Interviewer: An arginine sits among the helices of our target, the CRISPR type III-B/RAMP module-associated protein Cmr5, at the site facing a 64-residue minibinder.

The target reads: MNWQPYNLDQEAQRLVLAFRNKEGVIGQSHKMRVTVAYGLERFWGEHLRLLGKNDAKEREKGKYWQSVWKEFVRIMKRTGVELPSDEISDRNTEQIEEVAKKLWSLSLDDQKICLSVLTQFCDSLVWWTQRYKKAGDREEEV

The starting binder reads: QSLIEEFLEEVRKAKTKEEMLEVFEETAEFLDKYDDDEDDEEFEEFWSVLSQVVELFEERYLNQ

Here is the predicted structure of the unmutated complex.
């Protein structure tokens, strides 16, 4: 077993740090971990839902989901699994259906590998989120 | 009613994969609205329980 998740932890830390200063955004990491149980297309689709919101705070959550998906696609490319990473509008029904069909059409083996890696990635996102929230609380006390 | 007791009650009612996914969807909506400013020991305990239930679900239904 030669795959090593060392890039997962480092990339998760980078993403959490990049969004740490956006109020209420990195808490989405917990929702991400739960959302993996629904599968790849639900996870992918959440950024479309959030980026389409009228509320700027909700759109910042959507940017976090989108950045996580893009990094996940990069990680999976190293394993030989090609995932869609195109930016599309939530109003373009045909493009949304094409991406969902691609995700649905992955072989069962590829889906299992993707979900396994995504689970580990989200576990790292949650771990770093919890650490940086606790560090922020400590700094506020000082 | 504690968050954990309410969650476990919904888990106990769920008899199918689809019903469990509905529980997780409701839970995800709660997590989406949770106030990040609260460093709450109850939330950390809840997350511990929730993550274990998610892992058991994944083992039961995704190892097929």

How do they meet?

Designer: That arginine, target R33, forms a salt bridge with binder E58. Binder helix 2 lays L21, F24, A28 and L31 along target H30, K31, V34, A37 and Y38, while helix 3 contributes F43, W47, L50 and F57. All the structures and outcomes we discuss are computed predictions, with none measured in an experiment.

Interviewer: What does R12K/D36E do to the starting binder?

Designer: It ranks about the same, so the start remains the running best. Binder position 12, in helix 1, has no lasting target contact with either side chain. In the loop, D36 grazes target G24, whereas E36 forms a salt bridge with target K61 but also approaches target E58. Attraction and repulsion may cancel.

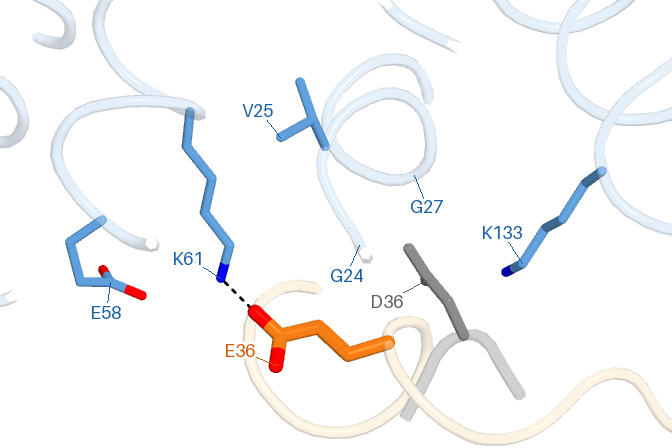
D36E, with the old side chain gray, the new one orange, and target residues including G24, E58 and K61 blue. Here and below, any dashes link polar atoms that lie close in one sampled model; the text counts only contacts that most of the models share.

Interviewer: And E58Q, in the binder's helix 3?

Designer: That comes out ahead in the prediction and becomes the running best. The salt bridge to target R33 gives way to hydrogen bonds with target R33 and T119, and binder L62 settles against target L115. An amide can both donate and accept hydrogen bonds, which may suit this spot better than a carboxylate.

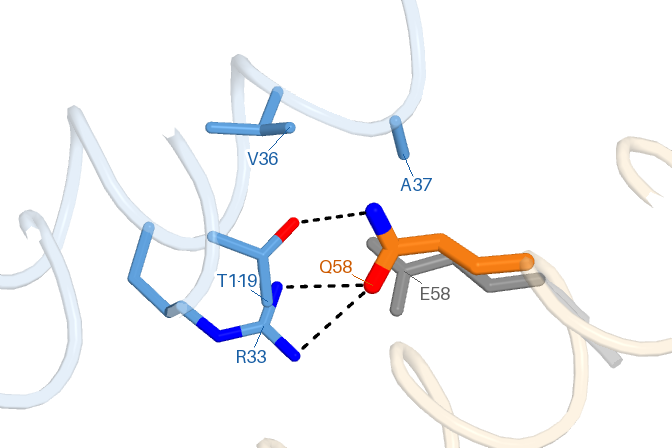
E58Q beside target R33, V36, A37 and T119.

Interviewer: What about E59D, next door?

Designer: The ranking holds level, and the mutation is not kept. Neither acid engages the target steadily. Binder L62 trades target L115 for A37, apparently at little cost.

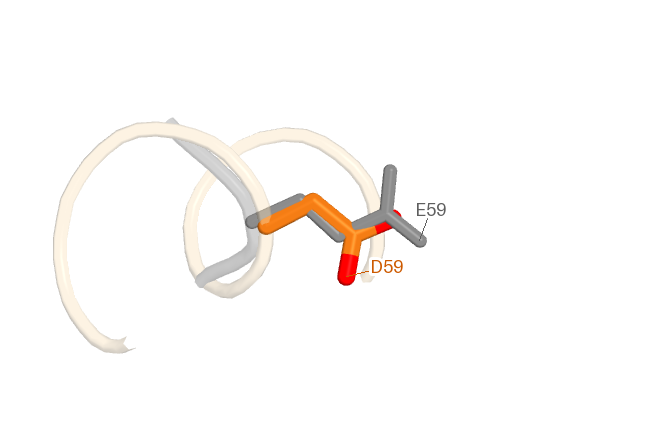
E59D, with no target residue near enough to draw.

Interviewer: How does Q58Y fare?

Designer: It ranks far worse than the running best. Tyrosine leans on target A37 and Y38, giving up glutamine's hydrogen bonds to target R33 and T119. The binder shifts, pulling its L21 off target Y38 and its F24 off target V34. The ring is probably too bulky to take the amide's place.

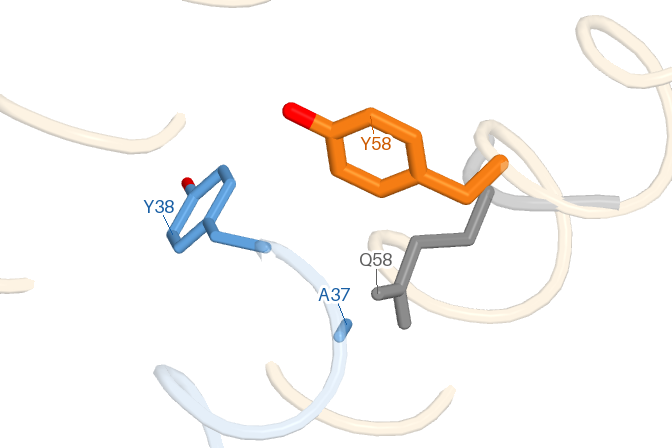
Q58Y near target A37 and Y38, with the old binder laid onto the new pose.

Interviewer: Suppose helix 3 takes S51W/E55T.

Designer: This candidate ranks better, and both mutations join E58Q in the running best. The old serine and glutamate only skim target R33. Now binder W51 rests against that arginine and hydrogen-bonds to target D123, while binder T55 hydrogen-bonds to the arginine itself. An indole offers a broad face for a cation and an NH for an acid, which could explain part of the gain, but neither mutation can be credited alone.

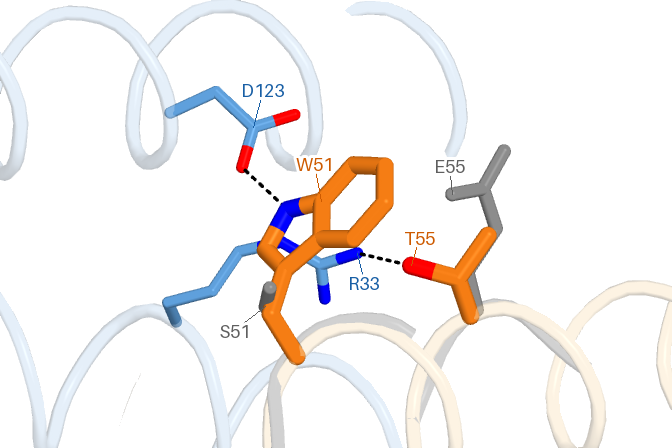
S51W/E55T with target R33 and D123.

Interviewer: Over in helix 2, what happens with F24I?

Designer: It falls far behind in the prediction. Binder F24 covers target V34 and A37, while isoleucine hardly reaches the valine. The pose moves, and binder L31 and F43 both leave target H30. Isoleucine is hydrophobic too, so its shorter, beta-branched shape is the likely problem.

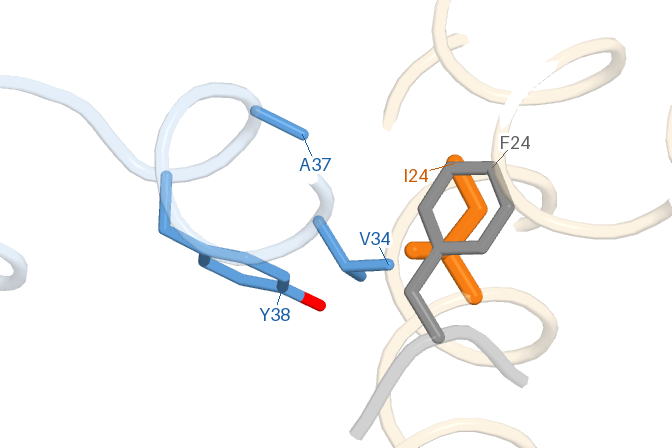
F24I facing target V34, A37 and Y38.

Interviewer: What does T55Q give?

Designer: A far worse ranking, so threonine stays. Glutamine drops the hydrogen bond to target R33 and merely brushes target T119. The backbone hydrogen bond between binder L21 and target Y38 also goes. The longer side chain may carry its polar group past the arginine.

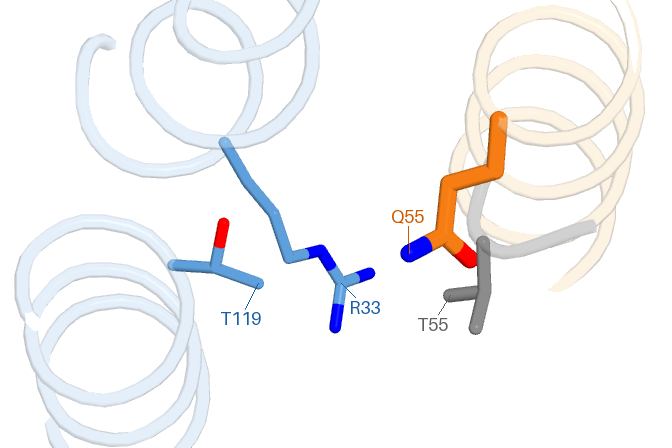
T55Q alongside target R33 and T119.

Interviewer: And Q1M, at the binder's N-terminus?

Designer: There is no real change, and it is not carried forward. Neither residue makes a sustained contact with the target from this end of the chain.

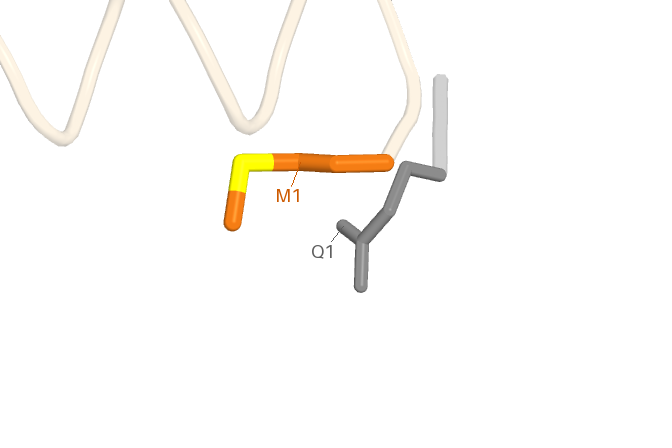
Q1M, with no target residue within drawing range.

Interviewer: How about D32H in helix 2?

Designer: That candidate comes out far behind. Binder D32 hydrogen-bonds to target Q28 and lies against target K31, forming a salt bridge with it. With histidine, the binder cannot be placed reliably, so there are no new contacts to interpret. Losing the negative charge beside the lysine is a plausible cause.

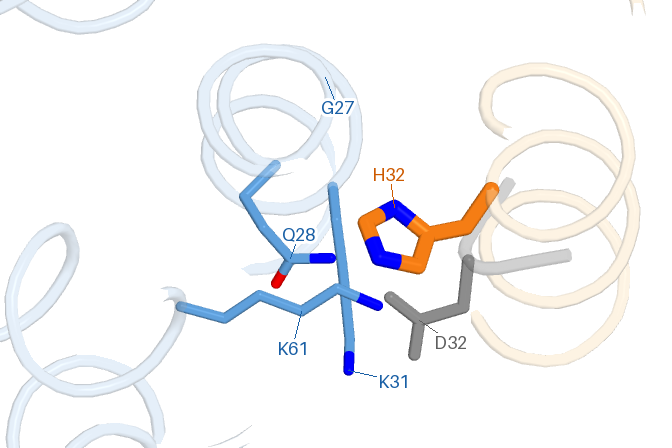
D32H laid onto the earlier design's pose, near target G27, Q28, K31 and K61.

Interviewer: E25R reverses a charge on the same helix. Where does it rank?

Designer: Roughly level with the running best, which keeps E25. Arginine gives up the salt bridge to target R42, but retains the backbone hydrogen bond with target Y38 and lies along that tyrosine. Binder L21 also picks up target A37. Either the salt bridge matters little or the new packing makes up for it.

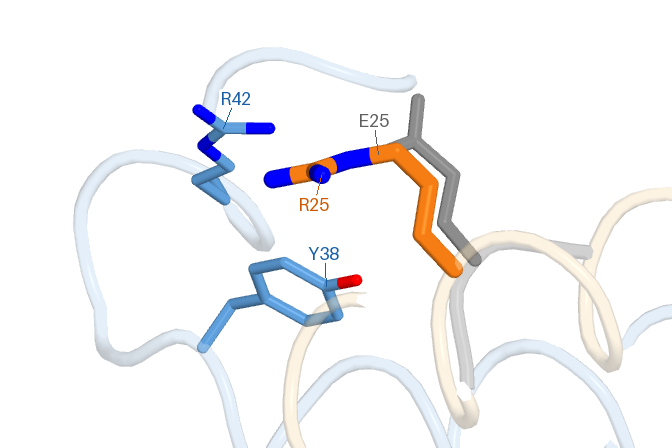
E25R next to target Y38 and R42.

Interviewer: What comes of F24I/F43T?

Designer: The pair ranks far worse. Binder I24 has only a glancing contact with target V34, and T43, in helix 3, loses the phenylalanine's hold on target H30. Binder A28, L31 and W47 lose contacts too. Since F24I alone causes a large drop, the share due to F43T is unknown.

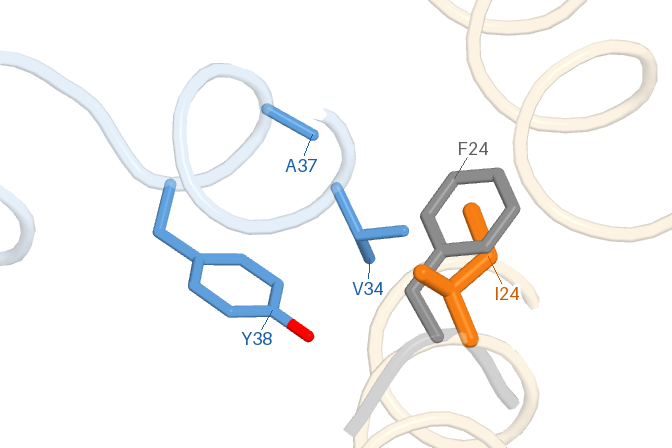
F24I from F24I/F43T, with target V34, A37 and Y38.

Interviewer: And a ring at binder position 55, T55Y?

Designer: It comes out behind the running best. Tyrosine only grazes target R33, where threonine makes a hydrogen bond. As with glutamine, a larger side chain seems unable to put its polar group in the same place, though the contacts don't make clear why tyrosine costs less.

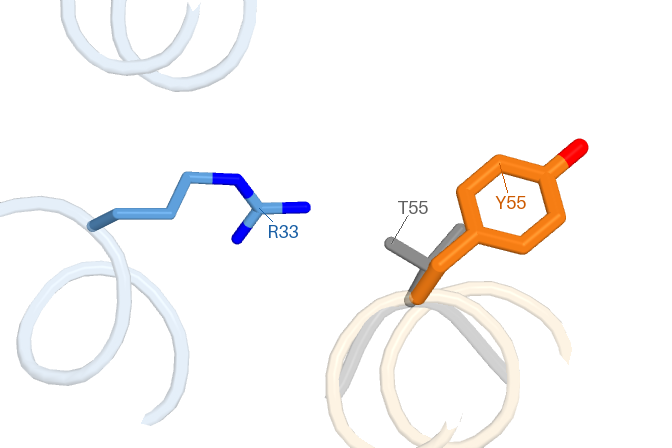
T55Y beside target R33.

Interviewer: Where does F24I/L31R land?

Designer: Far behind in the prediction. Binder position 24 moves from target V34 and A37 to Y38, and binder R31 finds no stable partner where leucine meets target H30. In the shifted pose, binder E29 pairs with target K31 but also nears the like-charged target E46. F24I could account for the drop, so this says little about L31R itself.

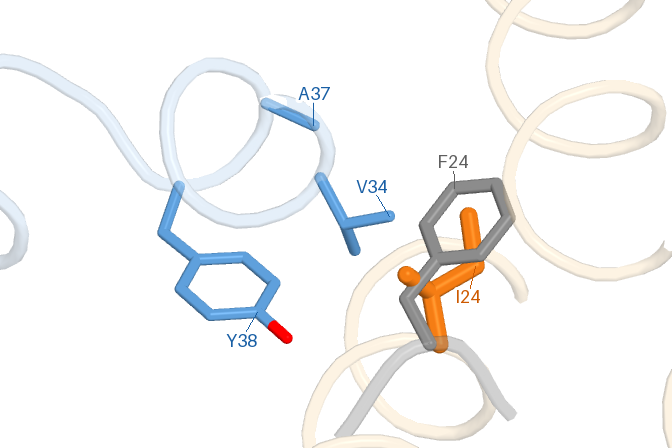
F24I from F24I/L31R, with target V34, A37 and Y38.

Interviewer: What about F43E on its own?

Designer: It ranks far worse. Binder F43 sits against target H30, and with glutamate there the prediction settles on no trustworthy arrangement. My inference is that this spot needs a large nonpolar surface, which a charged side chain cannot supply.

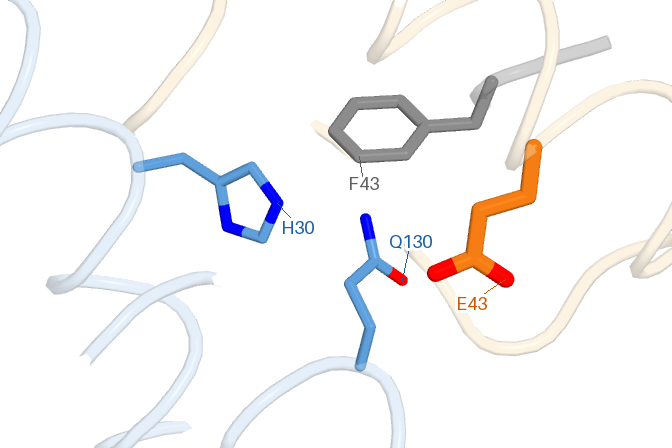
F43E laid onto the earlier design's pose, near target H30 and Q130.

Interviewer: How does the loop mutation D37L compare?

Designer: About even, so the running best is unchanged. Neither side chain stays in touch with the target. Binder D39 comes near target D137, another acid, with no evident penalty.

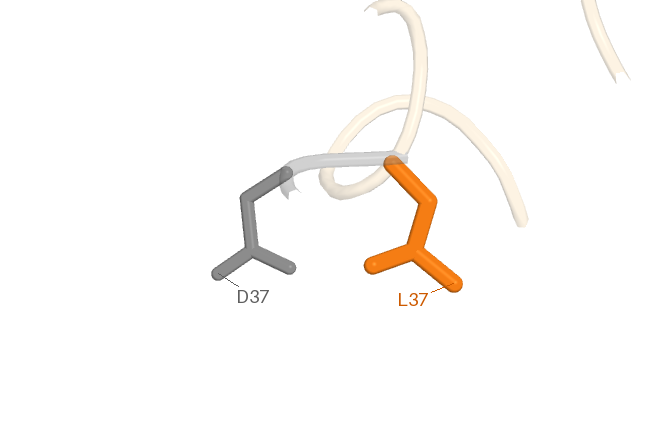
D37L, with the old binder laid onto the new pose and no target residue close enough to show.

Interviewer: What happens with F24M/L62K?

Designer: The candidate ranks much the same and is not adopted. Binder M24 keeps contact with target V34 and swaps target A37 for Y38. In helix 3, binder position 62 leaves target L115 and just skims target K112, to which binder N63 now hydrogen-bonds. Flexible methionine may reach the valine as isoleucine cannot, although the second mutation clouds that comparison.

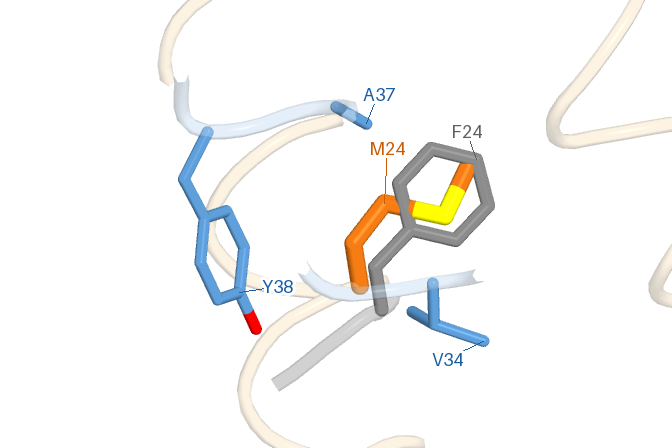
F24M with target V34, A37 and Y38.

Interviewer: And Q58E, now that binder W51 and T55 are present?

Designer: It ranks worse, so glutamine stays. Glutamate restores the salt bridge to target R33 but loses the hydrogen bond to target T119. Binder W51 also comes off the arginine, and binder F24 off target A37. The amide is thus preferred in both backgrounds, perhaps because it links the arginine to the threonine.

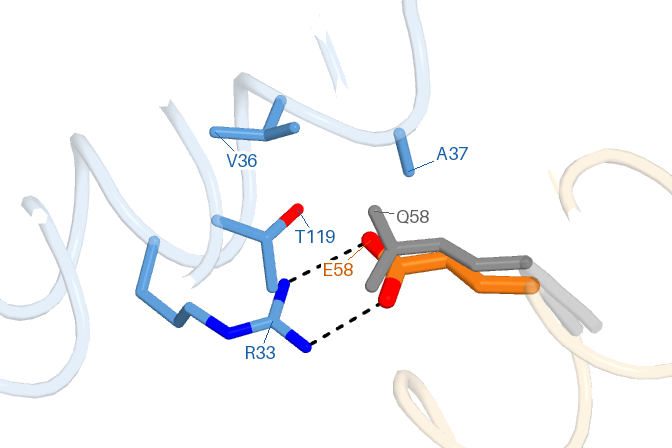
Q58E among target R33, V36, A37 and T119.

Interviewer: What does A28M do in helix 2?

Designer: It comes out ahead and becomes the running best. Alanine meets only target K31, while methionine extends across target K31, V34, T35 and Y38. Binder F24 gains contact with that tyrosine as well. A long, pliable nonpolar side chain probably fills space that the methyl group leaves open.

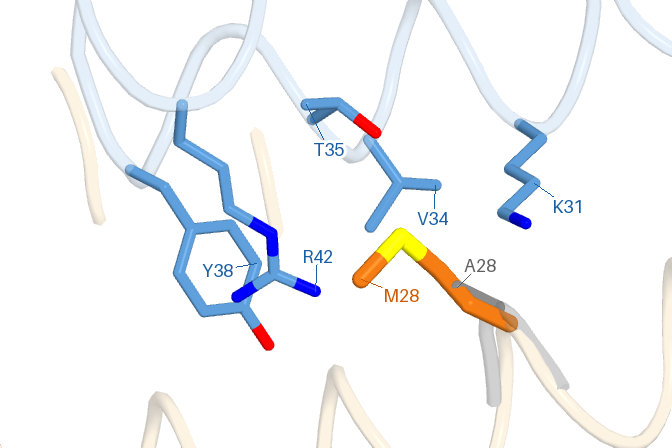
A28M with target K31, V34, T35, Y38 and R42.

Interviewer: And D35G, in the binder's loop?

Designer: That ranks far worse and is dropped. Aspartate has no persistent target contact and glycine only brushes target K133, so the local contacts don't explain it. Elsewhere, binder D36 gains a salt bridge to target K61, while binder L21, M28 and L31 lose their packing against target Y38, T35 and H30, respectively. Glycine might loosen the loop and unsettle helix 2.

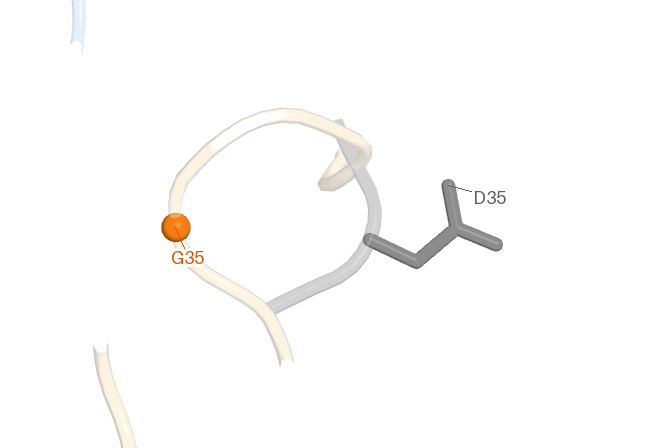
D35G, with the old binder laid onto the new pose and no target residue near enough to appear.

Interviewer: Which design is best overall?

Designer: The one carrying A28M/S51W/E55T/E58Q. It ranks far better than the start and its interface is predicted with confidence, though whether it really binds is unknown.

Its sequence is: QSLIEEFLEEVRKAKTKEEMLEVFEETMEFLDKYDDDEDDEEFEEFWSVLWQVVTLFQERYLNQ

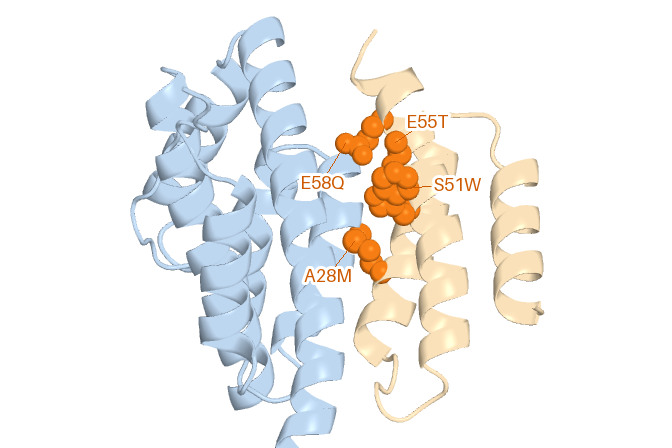
The whole final complex, with the target pale blue, the binder pale orange and the A28M/S51W/E55T/E58Q side chains as orange spheres.

Interviewer: So what does this target want from a binder?

Designer: The predictions favor surrounding target R33 with neutral partners: a tryptophan at binder position 51 that also reaches target D123, a short hydroxyl side chain at 55, and an amide at 58 that also reaches target T119. The tryptophan's support comes only in combination with the threonine.

They also favor nonpolar cover over target V34, A37 and Y38, from phenylalanine or possibly methionine at binder position 24 and methionine at 28. Binder L31, F43 and W47 gather around target H30, and binder D32 supplies an acid for target K31.

They disfavor isoleucine at binder position 24, histidine at 32, glycine at 35, glutamate at 43, glutamine or tyrosine at 55, and glutamate or tyrosine at 58. The mutations at binder positions 1, 12, 25, 36, 37, 59 and 62 leave the ranking about where it is, so those look like the places with most room to vary.